Biochemist: What surface of the target does this binder cover? The target is virulence-associated protein VapD from Pseudomonadota, and the design is an 81-residue minibinder.

Target sequence: MKTRRPKRDLPQGHETDSLARRHIPNRPVWGKRVYAICFDLDTETLKNQYHNASWQNGYQDIARVLERHGFDRQQGSVSFGNDQVDPVRCVLAIQDVARGCPWFRAAVVDVRMPRIEENNDLLPALQPFP

Starting binder: MSLLEEAREKLELMEDNNEHSESNIEEILEKTSGSSKEELIEFRDSLYNMLDKFVTDPEDKEFVKIFKERFDEIVEYLESQ

A model of the two together, with the target as the first chain:
């Protein structure tokens, strides 16, 4: 097992000592947006093509595949990627869904990869102030 | 040694400045472990076409460019074997 040191600390020569920030390899750039996957299924098609009567489990089956790719299910048809999820990963993830869920290509009406800049919690707006 | 194992050996030997690209490539190699070189190239071409259509933000385009460079190196290595 070889522990690879990040070798990306390219010597910039003798840059000044004024920069205290360390280079952090492979991290997303500060402020990078989150990618999500959103989909819409035709329930009649899902019902007809699913392998048993519990066709609604199809949504959980999709979520399980997406979780392996760094997504976290927010709602039934919406999953947000973590800070490691990039656009390549989104494409790979949805292809995995289609491979693991044979009914998916027939049932999917729409599938999108939104890029989210802000995701704000609105619960505080529901507090009784004043 | 399988095509997949050869590709993984090359990936491990490459100097790597982008952990995200390495992770994506490892996933592709796993998915395509039973595929021919020709099938892998077709997969790459299809993936690149989709990425070119989907990605518009300049920082994300730069990430995709780096990913393509890494994956092309793997494919070129496999073609040379």

Structural biologist: It covers a helical stretch of VapD bearing the nonpolar P87, V88, V91 and L92, bordered by polar and charged residues such as Y35, D86, R89, Q95 and R115. All structures and outcomes here are computed predictions, not measurements.

Biochemist: Take the starting binder as the reference. Suppose it carries N17S. Is it predicted to bind more poorly?

Structural biologist: No, about as well as before. Neither side chain at this binder loop position keeps a steady contact with the target. The pose shifts, but the reference stays.

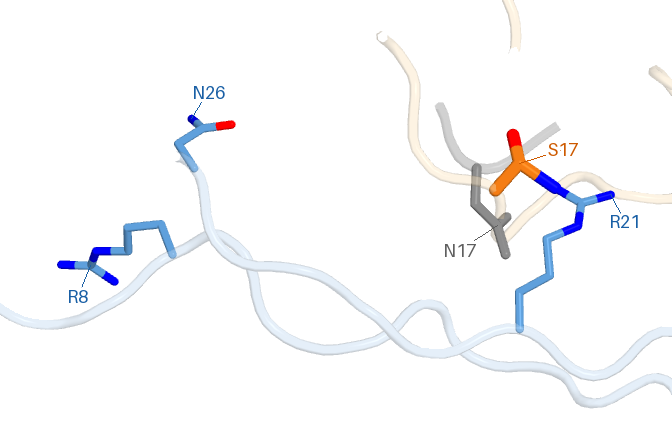
Binder mutation N17S, with the old side chain gray, the new one orange, and target residues R8, R21 and N26 blue. The close-ups each come from a single predicted structure, whose polar contacts are dashed; the discussion ignores those that don't recur across predictions.

Biochemist: Does N17W+E22D+F43L+F67Y make the modelled binder stickier?

Structural biologist: No, it is predicted to be less sticky, and is dropped. In the reference, binder F43 rests against target L92 and Q95, and binder F67 against target V88; the other two positions have no lasting contact. Disturbing that packing may be the cost, but the mutant cannot be placed reliably, and no single mutation can be blamed.

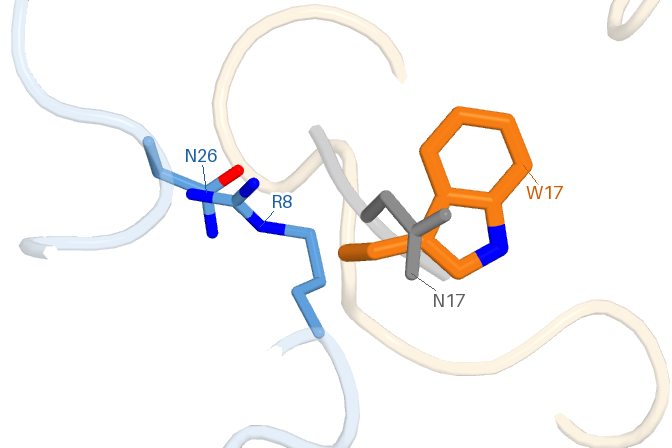
N17W, laid onto the reference pose, with target R8 and N26.

Biochemist: Does M50I reduce the predicted affinity?

Structural biologist: No, it seems steady, so methionine stays. Both side chains reach from binder helix 3 to target V91, suggesting that either nonpolar shape serves.

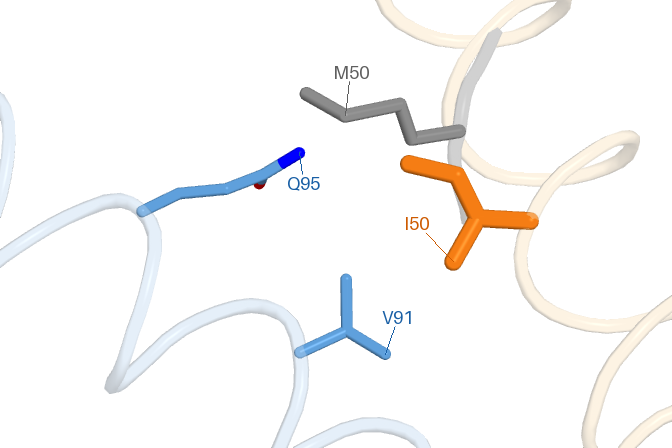
M50I with target V91 and Q95.

Biochemist: Can you tell me whether D60H improves or worsens computed binding?

Structural biologist: It worsens it. D60, in binder helix 4, hydrogen-bonds to target Y35 and lies against Y35 and P87. Histidine keeps that packing and reaches target M113, but loses the hydrogen bond. Binder K31 also loses its bond to the target's L92 backbone, and binder F63 leaves target D86 and V88. The small carboxylate may help seat the binder, and it stays.

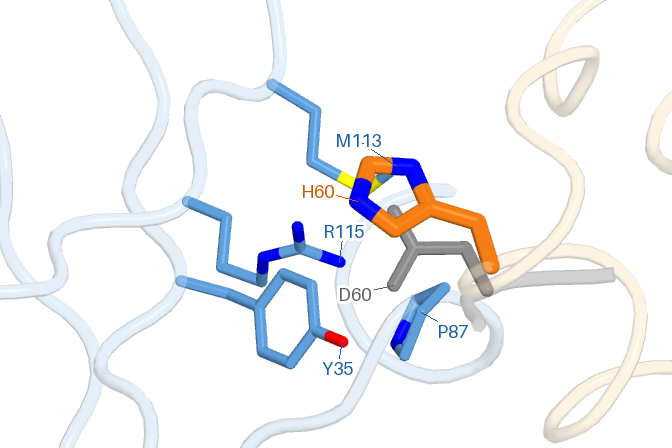
D60H, with the old binder laid onto the new pose, and target Y35, P87, M113 and R115.

Biochemist: Suppose N24L is present. Do you expect a poorer binder?

Structural biologist: No, a better one is predicted, and it becomes the reference. N24, in binder helix 2, hydrogen-bonds to target D86 and R89 and touches V88 and L92. Leucine gives up those bonds and lies against target V88 and R89. Binder H20 gains a bond to the target's Q84 backbone, binder S23 loses its bond to target R89, and binder D57 nears the like-charged target E117. Nonpolar packing may outweigh the losses in this setting.

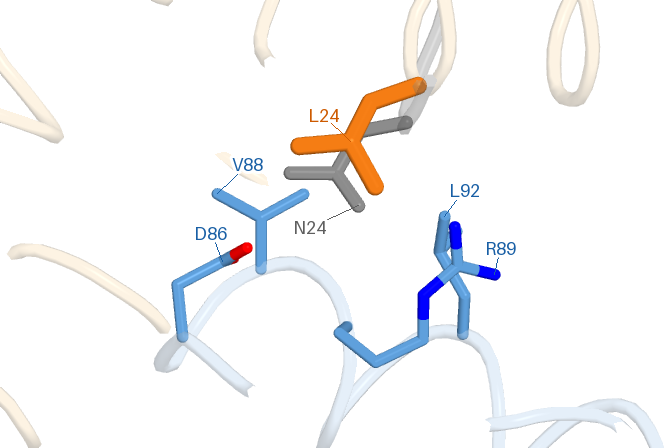
N24L with target D86, V88, R89 and L92.

Biochemist: Does F43Y make the binder stickier in the prediction?

Structural biologist: Yes, stickier. F43, in binder helix 3, only grazes target L92 and Q95, whereas tyrosine rests against Q95 and hydrogen-bonds to it as the pose shifts. The added hydroxyl plausibly suits that glutamine's amide. The reference now carries N24L+F43Y.

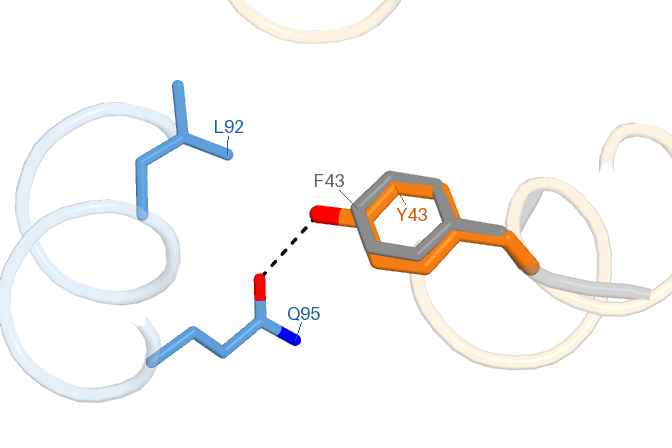
F43Y, with the old binder laid onto the new pose, and target L92 and Q95.

Biochemist: Does N18I+I28Y+D57W+I66W reduce the modelled affinity?

Structural biologist: Yes, it seems to fall sharply, and the mutant is set aside. In the reference, binder I28 touches target L92, and the binder's loop residue D57 forms salt bridges with target R33 and R115. Binder positions 18 and 66 make no steady contact. Lost charge pairing or added bulk could be responsible, but the mutations come together and give no trustworthy pose.

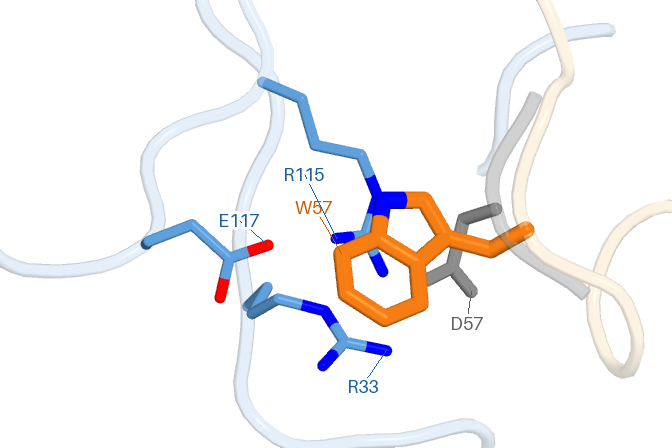
D57W, laid onto the reference pose, with target R33, R115 and E117.

Biochemist: Does E27D improve or worsen predicted binding?

Structural biologist: Neither; it looks neutral and is not kept. The shorter acid in binder helix 2 preserves the salt bridge to target R89, so charge may matter more than reach. The pose shifts, bringing binder L24 against target L92.

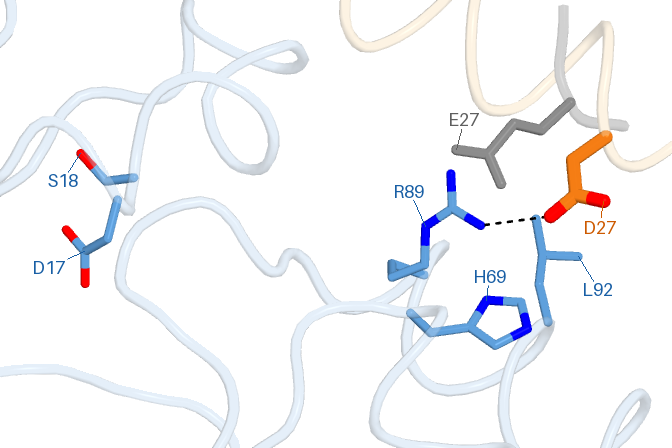
E27D with target H69, R89 and L92.

Biochemist: Suppose the binder has M50E. Is it expected to bind more poorly?

Structural biologist: Yes, more poorly, so the reference stands. Methionine touches target V91, while glutamate finds no steady partner, although binder F54 meets that valine in the shifted pose. Since isoleucine is tolerated, the likely trouble is a charge beside a nonpolar patch.

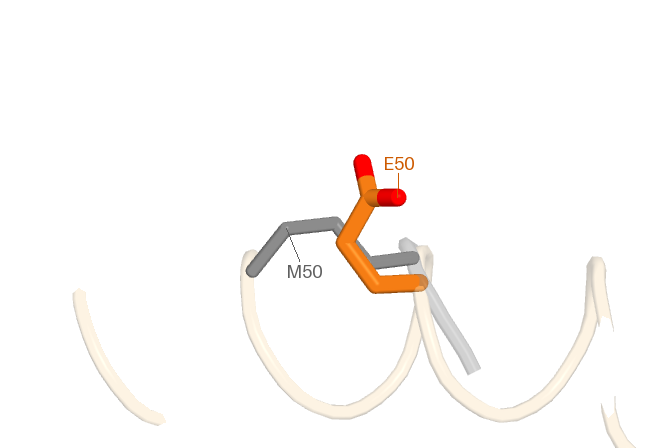
M50E, with the old binder laid onto the new pose and no target residue near enough to draw.

Biochemist: Does L51M make the modelled binder stickier?

Structural biologist: No, about equally sticky, and leucine stays. Either residue in binder helix 3 covers target P87 and V88, as one might expect of similarly sized nonpolar side chains. The pose shifts and binder D60 gains a salt bridge to target R33, without evident benefit.

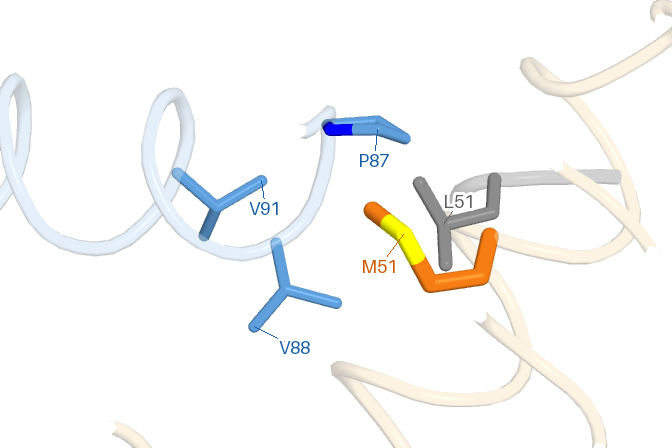
L51M with target P87, V88 and V91.

Biochemist: Does S80A lower the computed affinity?

Structural biologist: No, it seems unchanged, as is the reference. Neither residue at this spot in binder helix 4 engages the target, though the pose moves and binder F63 picks up target V88.

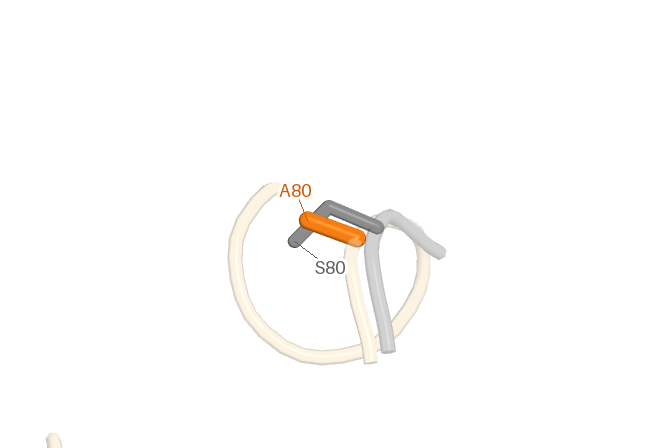
S80A, with no target residue near enough to draw.

Biochemist: Can you tell me whether H20N+L24N+E27D+T32E improves or worsens predicted binding?

Structural biologist: It improves it, making this mutant the reference. All four mutations lie in binder helix 2. Position 20 trades a hydrogen bond to target D86 for one to the Q84 backbone. The restored N24 bonds to target D86 and R89 and touches V88 and L92. Binder D27 keeps the salt bridge to target R89, and binder position 32 still has no steady contact. As the pose shifts, binder S23 bonds to target R89 and binder F63 meets target V88.

Biochemist: How does that square with the earlier result for N24L?

Structural biologist: The preference at binder position 24 may depend on its neighbours, which here could support a polar network around target D86 and R89. But the return to asparagine is not isolated, so the credit belongs to the combination.

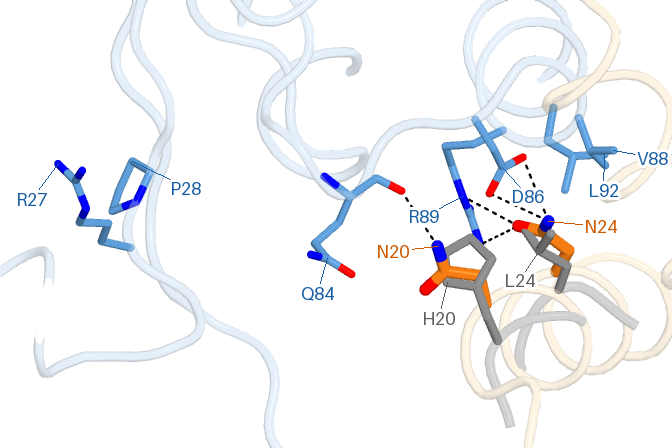
L24N and H20N with target Q84, D86, V88, R89 and L92.

Biochemist: Suppose N20S is added. Is the prediction a poorer binder?

Structural biologist: No, about as good as before. Serine hydrogen-bonds to target D86 in place of the Q84 backbone, apparently an even trade. The reference keeps N20.

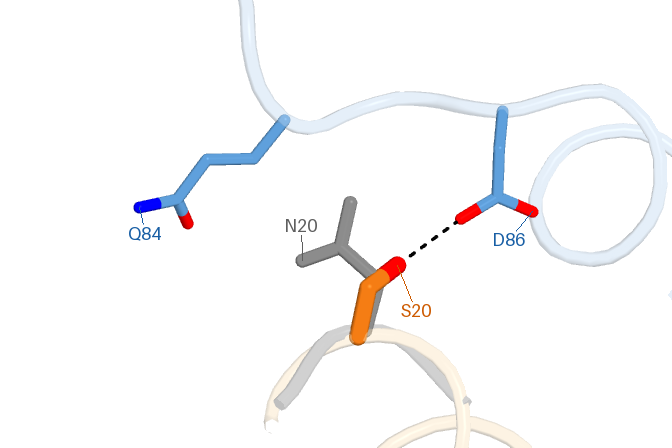
N20S, with the old binder laid onto the new pose, and target Q84 and D86.

Biochemist: Is F67H expected to make the binder stickier?

Structural biologist: No, about equally sticky, so it is not adopted. Histidine in binder helix 4 still lies against target V88, although binder F63 loses its contact with that valine. A more polar ring seems acceptable here.

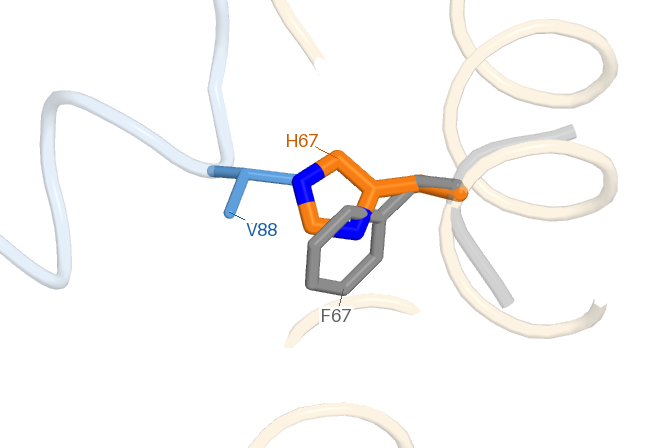
F67H, with the old binder laid onto the new pose, and target V88.

Biochemist: Does N24E reduce the predicted affinity?

Structural biologist: No, it seems steady. Glutamate keeps the packing against target V88 and L92, but loses the hydrogen bonds to D86 and R89 and puts a negative charge near D86. The contacts do not explain why this goes unpunished. Asparagine stays, though its bonds appear dispensable.

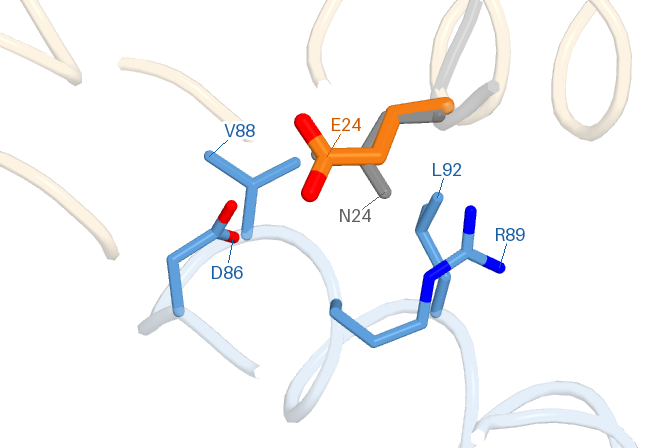
N24E, with the old binder laid onto the new pose, and target D86, V88, R89 and L92.

Biochemist: Does E6L+L13Q+E19P+N20H improve or worsen modelled binding?

Structural biologist: Neither; it looks neutral, and the reference holds. Binder positions 6 and 13 in helix 1, and 19 in helix 2, have no steady target contact before or after. Histidine at binder position 20 keeps the bond to the target's Q84 backbone and adds packing against that residue.

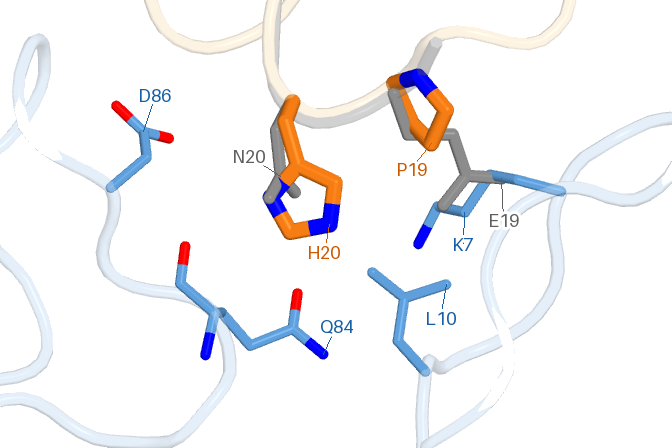
N20H and E19P, with the old binder laid onto the new pose, and target K7, L10, Q84 and D86.

Biochemist: Suppose L51H is present. Do you expect a poorer binder?

Structural biologist: Yes, a far poorer one is predicted, so leucine stays. Binder L51 sits against target V88, and the mutant has no dependable pose. Given that methionine is tolerated, a rigid, polar ring probably fits this nonpolar spot badly.

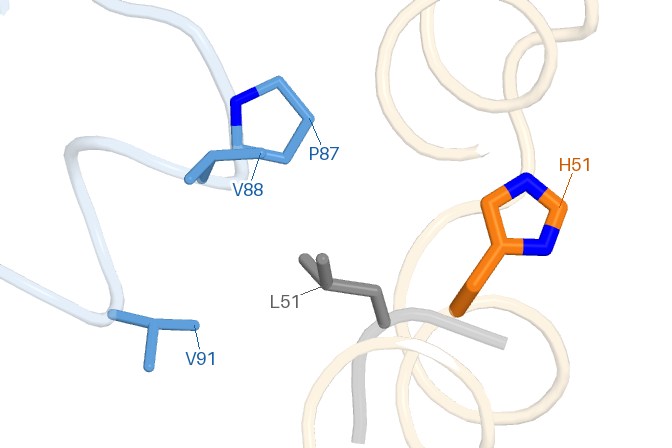
L51H, laid onto the reference pose, with target P87, V88 and V91.

Biochemist: Does F63Y make the binder stickier in the prediction?

Structural biologist: No, about equally sticky, and it is not kept. F63, in binder helix 4, touches target D86 and V88, while tyrosine holds no steady contact in the shifted pose. That packing may contribute little.

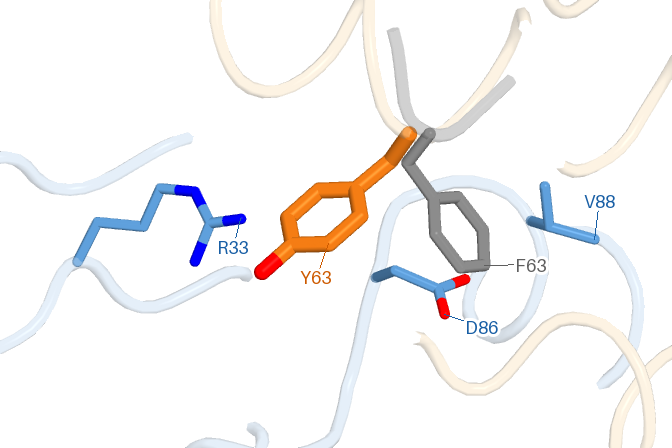
F63Y with target R33, D86 and V88.

Biochemist: Which design comes out best overall?

Structural biologist: The current reference, which differs from the start by H20N+E27D+T32E+F43Y, with position 24 back to asparagine. It is predicted to bind far better than the starting design, and its interface is modelled with confidence.

Final binder: MSLLEEAREKLELMEDNNENSESNIEDILEKESGSSKEELIEYRDSLYNMLDKFVTDPEDKEFVKIFKERFDEIVEYLESQ

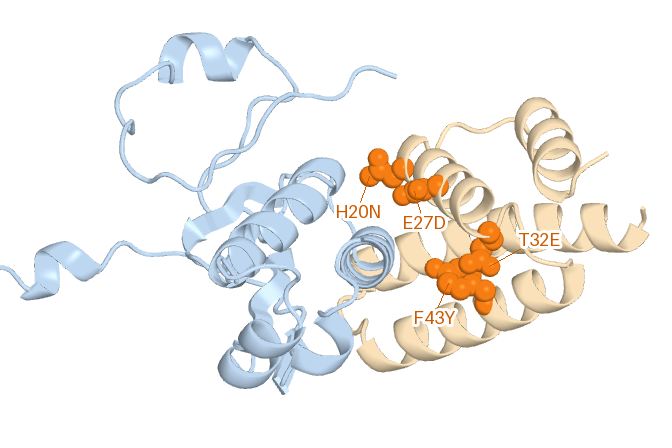
The whole final complex, with the target pale blue, the binder pale orange, and side chains that differ from the start as orange spheres.

Biochemist: So what does this target want from a binder?

Structural biologist: The predictions favor a nonpolar centre with polar partners around it. Binder I28, L47, L51, V55 and F67 cover target P87, V88, V91 and L92. Leucine or methionine suits binder position 51, and methionine or isoleucine suits 50, although 50 has no steady contact in the final pose.

Around that centre, they favor tyrosine at binder position 43 for target Q95, aspartate at 60 for target Y35, and an acid at 27 for target R89. Binder K31, D57 and E59 pair with target D96, R115 and R33 respectively, though none is tested alone. Binder N20, S23 and N24 hydrogen-bond along target Q84, D86 and R89, but positions 20 and 24 accept alternatives, as do 63 and 67.

The predictions disfavor histidine at binder position 51 most clearly among single mutations, followed by glutamate at 50 and histidine at 60. Large aromatics at 28 and 57, and leucine at 43, also deserve caution, though that evidence comes only from combined mutations.